Q: What chemical problem does this site on the Leptospira anti-anti-sigma factor pose for a binder?

A: It is a mostly helical surface where valines, leucines and an isoleucine lie among serines, arginines, a histidine and an asparagine. A binder has to cover the nonpolar side chains while leaving the polar groups with partners or access to water.

Q: The target sequence is: MVFNEKVYISLKLNDLTLEHEEFRIFLNSFLEKNPTCIVLDFSDIEVISSVSLGVLVSFANRVRSLGINVETVNVSNRLKQILKLVSLDRVFGTL

The starting design, an 85-residue minibinder, is: PSDEELLEEFKKALREYLKRHPHDNSPLARIVRFLLGEEDFDKLGDISDEDWEEFLDGLFDVFENGPEGIEKFLKKLEKEAEEEQ

Co-folded model of the target and the binder:
């Protein structure tokens, strides 16, 4: 059995059209890999709805409560501005 | 006005709201305290996806509608505070 220190979650546009429950289940499935760090990859994401962002915030909160680090990569400049404006930049690690 | 200017006006209004309602512990008020740097994110673990969505919808409305969005959000806070009685 191999433990992953970093588990990458590649967010796709289709994932952001999922309902709360389906998106939550998708994200939680990555915890089965026993990560020490979750890396959220935003390379395909330019815009995000309040629904999807709410789920991601709740996921990040739960992951951090388990002692798992949360990081983000490939965040567009536009999305960085949105996250900083809502004070969520520190939720998702260093942008 | 820029998004940053709107955010600063929003935060000012929210600080004034919390001074008038120091005992408001609704989910929305707790997230507002987080926005203002008065609450640690790690203390918000019981806040639901739906409550975060409600806050974010309101915040995005502020960016879209300016002062009218700010006033709408403040009314939402007052409504939630009354419902918690």
């Amino acid at each position: 059995m191999v433990f992953n220190e970093k588990v990458y979650i590649s967010l796709k546009l289709n994932d952001l059209t999922l309902e709360h429950e389906e998106f939550r289940i998708f994200l939680n499935s990555f915890l089965e890999k026993n990560p020490t760090c979750i890396v959220l990859d935003f390379s395909d994401i330019e815009v995000i709805s309040s629904v999807s962002l709410g789920v991601l915030v709740s996921f990040a909160n739960r992951v951090r409560s388990l002692g798992i680090n949360v990081e983000t990569v490939n965040v567009s400049n536009r999305l960085k501005q949105i996250l900083k404006l809502v004070s969520l930049d520190r939720v998702f690690g260093t942008l | 006005p820029s998004d940053e200017e709107l955010l600063e006006e929003f935060k000012k209004a929210l600080r004034e709201y919390l001074k008038r309602h120091p005992h408001d512990n609704s989910p929305l008020a707790r997230i507002v305290r987080f926005l203002l740097g008065e609450e640690d994110f790690d203390k918000l673990g019981d806040i639901s996806d739906e409550d975060w969505e409600e806050f974010l919808d309101g915040l995005f409305d502020v960016f879209e509608n300016g002062p009218e969005g700010i006033e709408k959000f403040l009314k939402k806070l007052e409504k939630e505070a009354e419902e918690e009685q």

What kind of evidence is there for its variants?

A: All structures and binding outcomes here are computed by a model that predicts structure, and none is measured.

Q: What does Leu7→Phe do in the binder's first helix?

A: Leu7 rests against the target's Leu85. The variant ranks about level with the starting design, which stays the best design so far. Phe7 reaches the target's Val86 as well as Leu85, so there seems to be room for a ring but little reward for it.

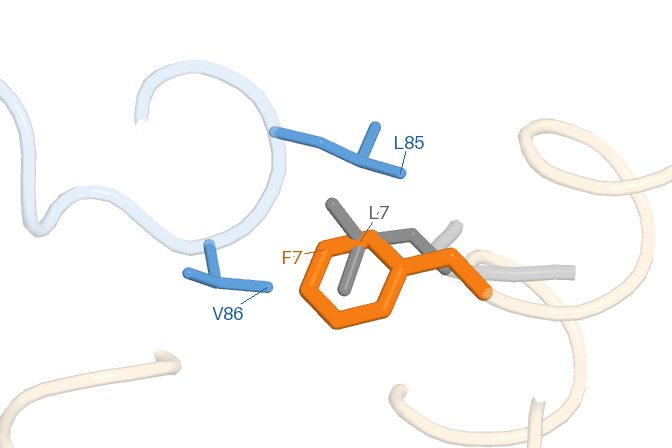
Leu7→Phe is shown with the old side chain in gray, the new one in orange, and target residues Leu85 and Val86 in blue. These views use one predicted model apiece and draw its polar contacts as dashes; some don't hold up in repeat predictions, and the text doesn't count them.

Q: What about Phe41→His, in a binder loop?

A: Phe41 lies against the target's Val57, Asn61 and Val91, with a backbone hydrogen bond to Asn61. Predicted affinity is essentially unchanged, and the mutation is not kept. His41 retains only the Val91 contact, while the binder's Phe34 gains contact and a backbone hydrogen bond with the target's Arg90. That gain may offset the losses.

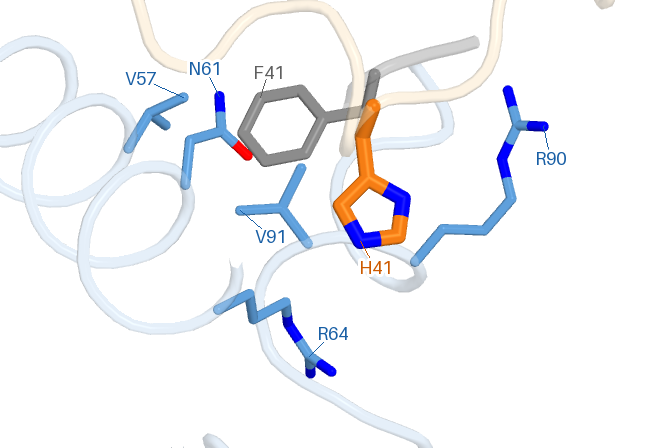
Phe41→His is shown with target residues Val57, Asn61, Arg64, Arg90 and Val91.

Q: And Trp52→Tyr, in the binder's third helix?

A: Trp52 sits against the target's Val57. The variant is a poorer predicted binder, so tryptophan stays. The model cannot place this variant reliably, which leaves no new contacts to describe. Tyrosine's smaller ring may cover this nonpolar spot less well than the indole.

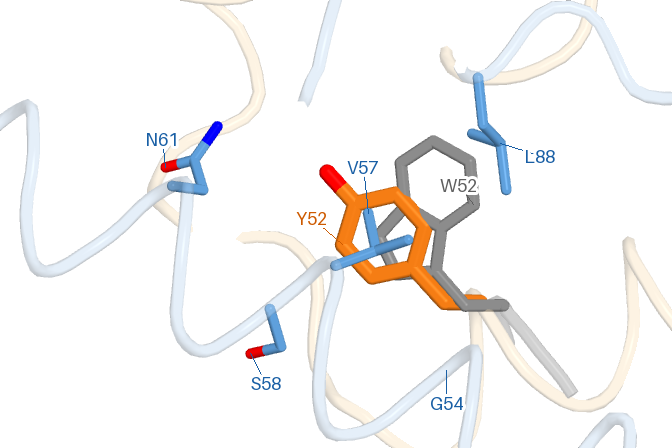
Trp52→Tyr is shown with target residues Gly54, Val57, Ser58, Asn61 and Leu88.

Q: How do Phe41→Trp and Glu50→Gln fare together?

A: The binder's Phe41 touches the target's Val57, Asn61 and Val91, and Glu50, in the third helix, touches the target's His20. The pair ranks lower and is dropped. No dependable arrangement of the complex emerges. Extra bulk in the loop or the loss of a negative charge could be responsible, but the two cannot be separated.

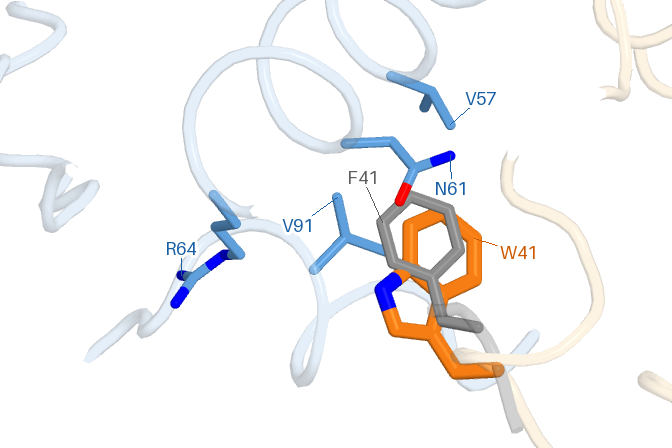
Phe41→Trp is shown with target residues Val57, Asn61, Arg64 and Val91.

Q: What comes of Glu71→Lys, in the binder's fourth helix?

A: Glu71 has no consistent contact with the target. The ranking hardly moves, and glutamate stays. Lys71 finds no lasting partner either, which suggests that charge at this position matters little.

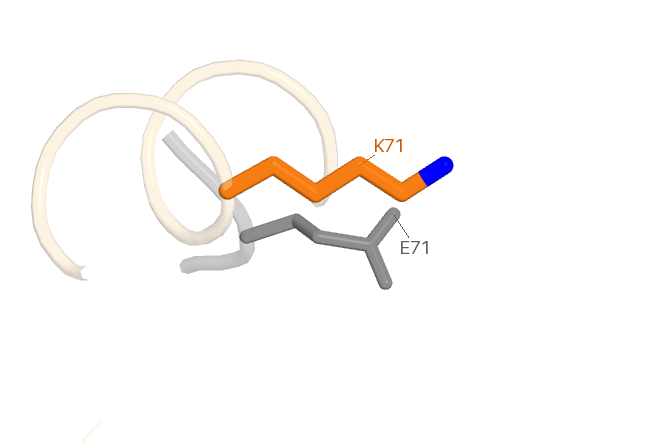
Glu71→Lys is shown, with no target residue near enough to draw.

Q: What does Asp49→Leu do in the third helix?

A: The binder's Asp49 forms a salt bridge with the target's Arg24, hydrogen bonds to its Ser58 and touches its Val55. By the model, the variant is less likely to bind, and it is set aside. Its position on the target is uncertain. Leucine could suit the valine, but its side chain offers arginine and serine no polar partner, which is a plausible cost.

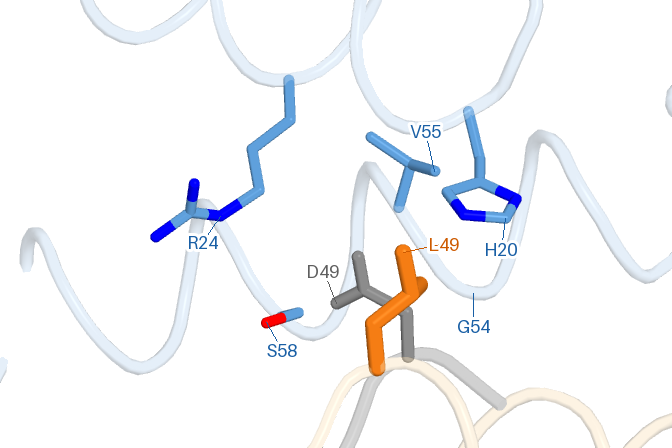
Asp49→Leu is shown with target residues His20, Arg24, Gly54, Val55 and Ser58.

Q: And Trp52→Met?

A: This replaces the binder's indole beside the target's Val57 with a flexible, sulfur-containing chain. Predicted affinity is lower, so the mutation is dropped. The model gives no trustworthy contacts, but being nonpolar is apparently not enough here. A broad, rigid face may matter.

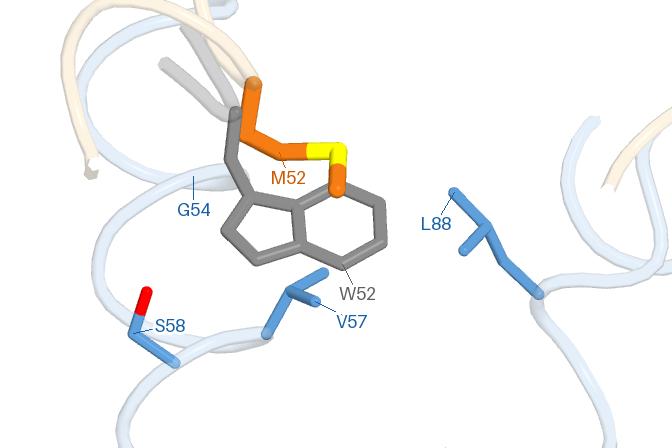
Trp52→Met is shown with target residues Gly54, Val57, Ser58 and Leu88.

Q: What happens with Lys11→Tyr and Phe41→Thr together?

A: Lys11, in the binder's first helix, has no stable target contact, while Phe41 meets the target's Val57, Asn61 and Val91. This is a poorer predicted binder, and neither mutation is kept. The complex is too uncertain to read. Threonine may be too small to cover the valines, though the change at position 11 could also contribute.

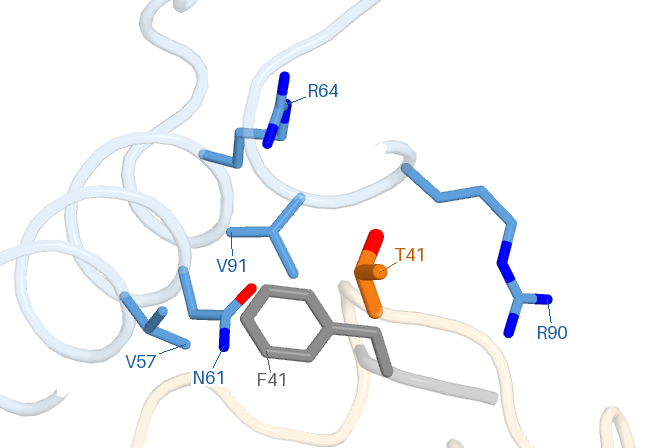
Phe41→Thr is shown with target residues Val57, Asn61, Arg64, Arg90 and Val91.

Q: How does Gly45→Gln do?

A: Gly45, in a binder loop, only grazes the target's Asn61. The variant is about as likely to bind, by the model, so glycine stays. Gln45 brushes the target's Asn61 and Ser65. The binder's Leu44 and Asp49 gain backbone hydrogen bonds to the target's Asn61 and Ser58 respectively, and Trp52 reaches the target's Leu88. These additions do not explain the unchanged ranking.

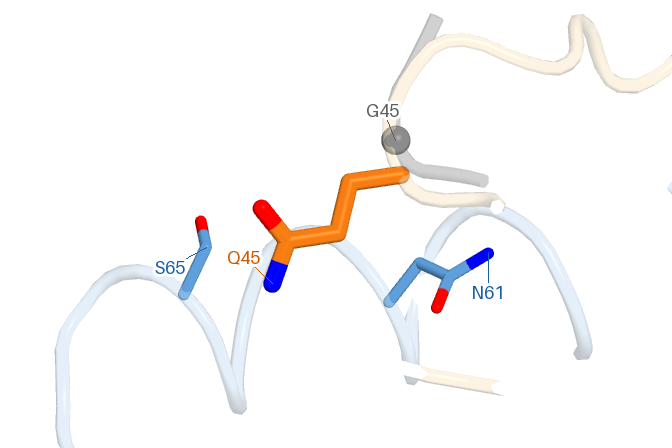
Gly45→Gln is shown with target residues Asn61 and Ser65.

Q: What about Glu53→Arg, in the third helix?

A: The binder's Glu53 hydrogen bonds to the target's His20 and lies against its Ser50 and Val51. The variant ranks lower and is discarded. The model does not settle on a way for it to bind. Arginine is longer, reverses the charge and cannot accept a hydrogen bond as a carboxylate does, so it may be a poor partner for His20.

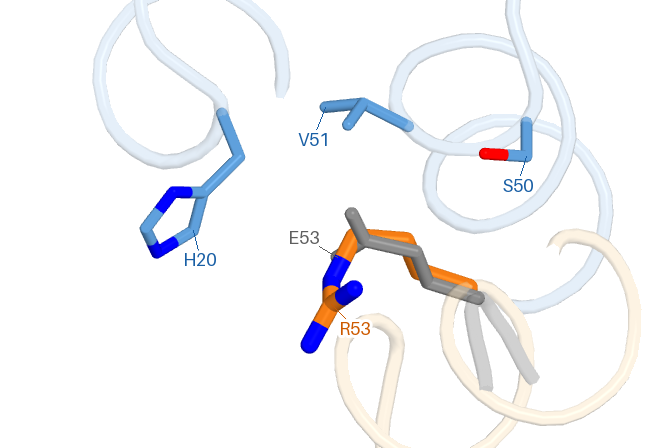
Glu53→Arg is shown with target residues His20, Ser50 and Val51.

Q: And Trp52→Phe?

A: The binder's indole against the target's Val57 becomes a plain benzene ring. Predicted affinity is lower, and the starting design remains the best design so far. Again there is no reliable placement. Since tyrosine, methionine and phenylalanine all fall short, the likely requirement is tryptophan's size and shape, and tyrosine's hydroxyl cannot be the whole explanation.

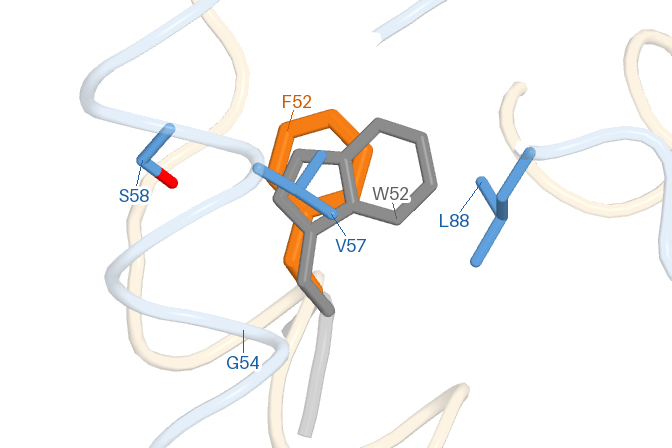
Trp52→Phe is shown with target residues Gly54, Val57, Ser58 and Leu88.

Q: What does Glu16→Lys do in the binder's first helix?

A: Glu16 makes no persistent contact with the target. The variant ranks higher and becomes the best design so far. Lys16 makes no persistent contact either, and the binder's Phe63 loses touch with the target's Leu85, so the contacts do not explain the gain. An effect on the binder's overall charge or its own fold is possible.

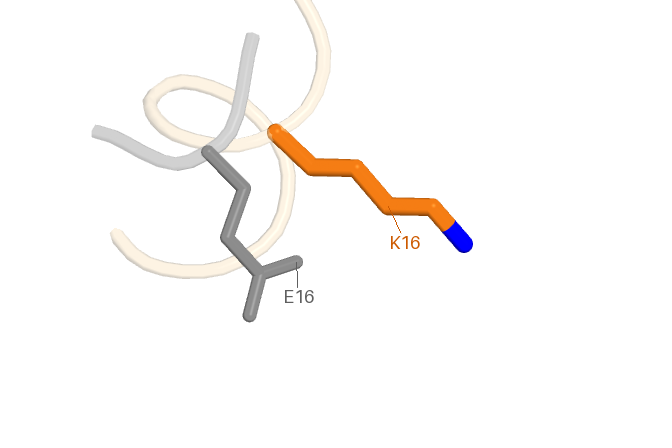
Glu16→Lys is shown, with no target residue near enough to draw.

Q: With Lys16 in place, what about Asp49→Ser?

A: In this design the binder's Asp49 has its salt bridge to the target's Arg24, hydrogen bonds to Ser58, and touches His20 and Val55. The variant is a better predicted binder, so Ser49 joins Lys16 in the best design so far. Serine hydrogen bonds to Arg24 and still touches Val55, and the binder's Phe63 regains the target's Leu85. Taken with the leucine result, this suggests that the position suits a small polar side chain and does not need a charge.

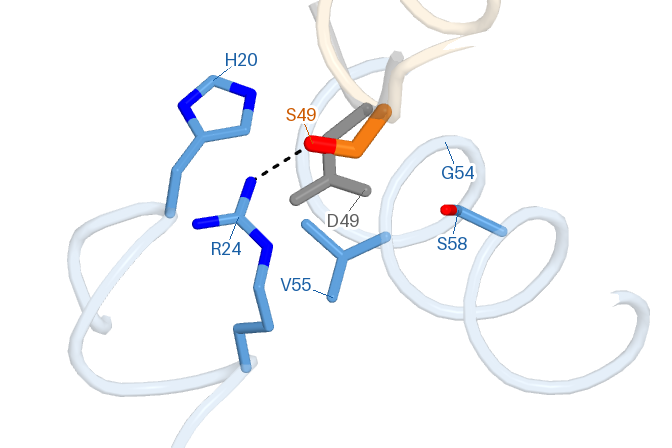
Asp49→Ser is shown with target residues His20, Arg24, Gly54, Val55 and Ser58.

Q: How do Leu7→Met and Phe34→Trp fare on that background?

A: The binder's Leu7 touches the target's Leu85, and Phe34, in the second helix, touches the target's Ser87 and Leu88. Predicted affinity is higher, and both mutations are carried forward.

Met7 only skims Leu85 and Ser87. Trp34 lies against the target's Ser87, Arg90 and Val91, and both it and the binder's Leu35 make backbone hydrogen bonds to Arg90. The binder's Ser49 gains a hydrogen bond to the target's His20, and Leu56 trades the target's Ser50 for Leu88. Meanwhile the target's Arg64 loses its contact with the binder's Phe41 and its salt bridge with Asp42. The larger ring may help by spreading over valine and the nonpolar stem of arginine, but neither mutation appears alone, so the credit belongs to the pair.

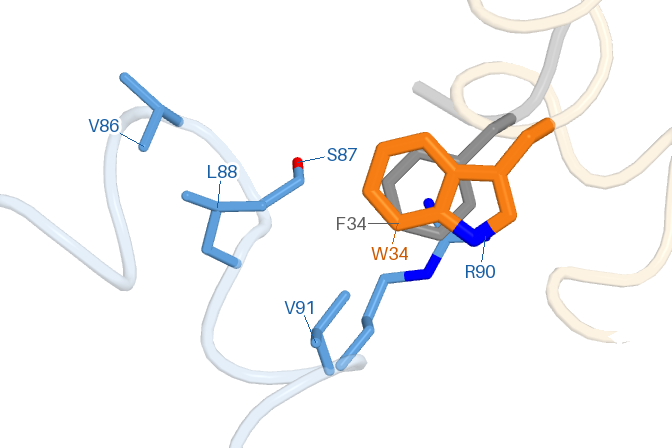
Phe34→Trp is shown with target residues Val86, Ser87, Leu88, Arg90 and Val91.

Q: What comes of Leu56→Phe, in the third helix?

A: The binder's Leu56 sits among the target's Leu53, Val86 and Leu88. The variant ranks about the same as the best design so far, and leucine stays. Phe56 keeps those neighbors and adds the target's Ser50, Gly54 and Val57. The binder's Phe41 and Asp42 recover their interactions with the target's Arg64, and its Asp57 gains a backbone hydrogen bond to Ser50. Leucine may already cover the patch adequately, so that more contact brings no clear benefit.

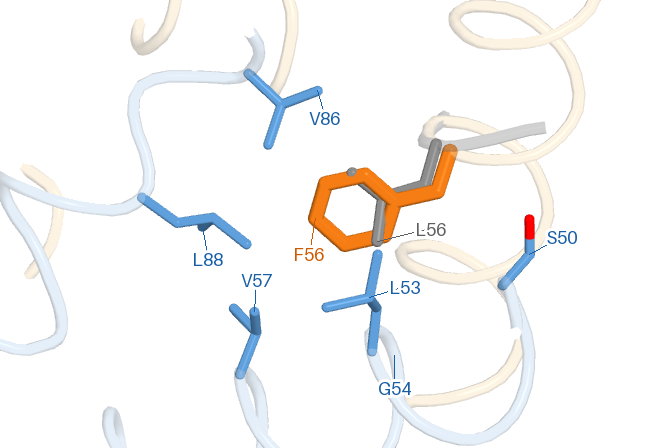
Leu56→Phe is shown with target residues Ser50, Leu53, Gly54, Val57, Val86 and Leu88.

Q: And Phe41→Tyr with Leu44→Phe, both in the binder's loop?

A: Phe41 touches the target's Val57, Asn61 and Val91 and has a backbone hydrogen bond to Asn61, which Leu44 just brushes. Predicted affinity is far lower, and both mutations are dropped. Tyr41 hydrogen bonds to Asn61 and touches it and Val91, but loses Val57, while Phe44 still only brushes Asn61. The binder also loses Leu35's backbone hydrogen bond to the target's Arg90, Glu53's packing against His20 and Leu56's contact with Val86. A bulkier loop may shift the binder across the site, though neither mutation can be blamed alone.

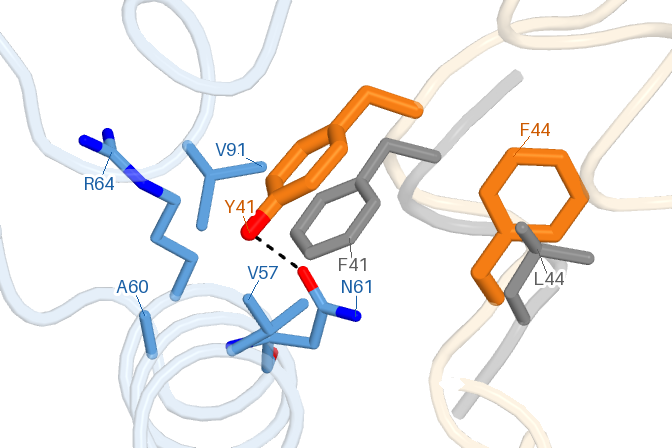
Phe41→Tyr and Leu44→Phe are shown with target residues Val57, Ala60, Asn61, Arg64 and Val91.

Q: Which design is best overall?

A: The one carrying Leu7→Met, Glu16→Lys, Phe34→Trp and Asp49→Ser. It ranks far higher than the starting design, and its interface is predicted with confidence.

Its sequence is: PSDEELMEEFKKALRKYLKRHPHDNSPLARIVRWLLGEEDFDKLGDISSEDWEEFLDGLFDVFENGPEGIEKFLKKLEKEAEEEQ

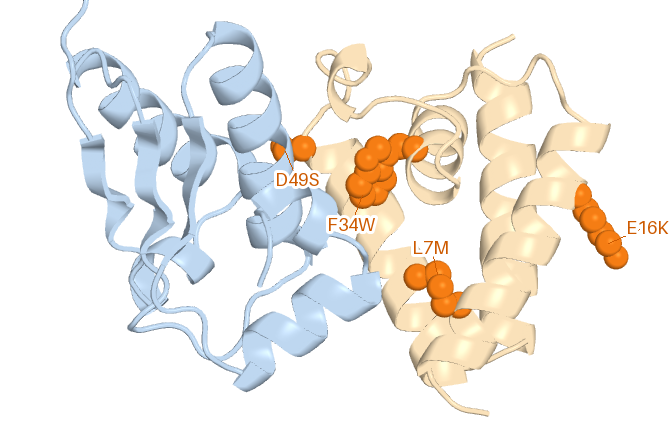
The whole final complex is shown with the target in pale blue, the binder in pale orange, and the side chains that differ from the start as orange spheres.

Q: What does this target want from a binder?

A: The predictions favor an interface carried by the binder's third helix. Its Trp52 covers the target's Gly54 and Val57, while its Leu56, Leu59, Phe60 and Phe63 meet the nonpolar patch formed by the target's Leu53, Ile82, Leu85, Val86 and Leu88. Position 56 accepts leucine or phenylalanine.

Along the same helix they favor polar partners for the target's His20 and Arg24: a small hydrogen-bonding serine at binder position 49 and glutamate at 53. In the final model, the binder's Glu50 also pairs with Arg24, and its Asp57 hydrogen bonds to the target's Ser50.

Elsewhere on the binder they favor Trp34 beside the target's Arg90 and Val91, supported only in combination with Met7, and Lys16, for reasons the contacts leave open. Phe41 spans the target's Val57, Asn61 and Val91, though histidine does about as well in the starting design.

The predictions argue against smaller replacements for Trp52, leucine at 49 and arginine at 53. They also disfavor tryptophan, threonine or tyrosine at 41, although each comes with a second mutation, and they strongly disfavor Tyr41 together with Phe44.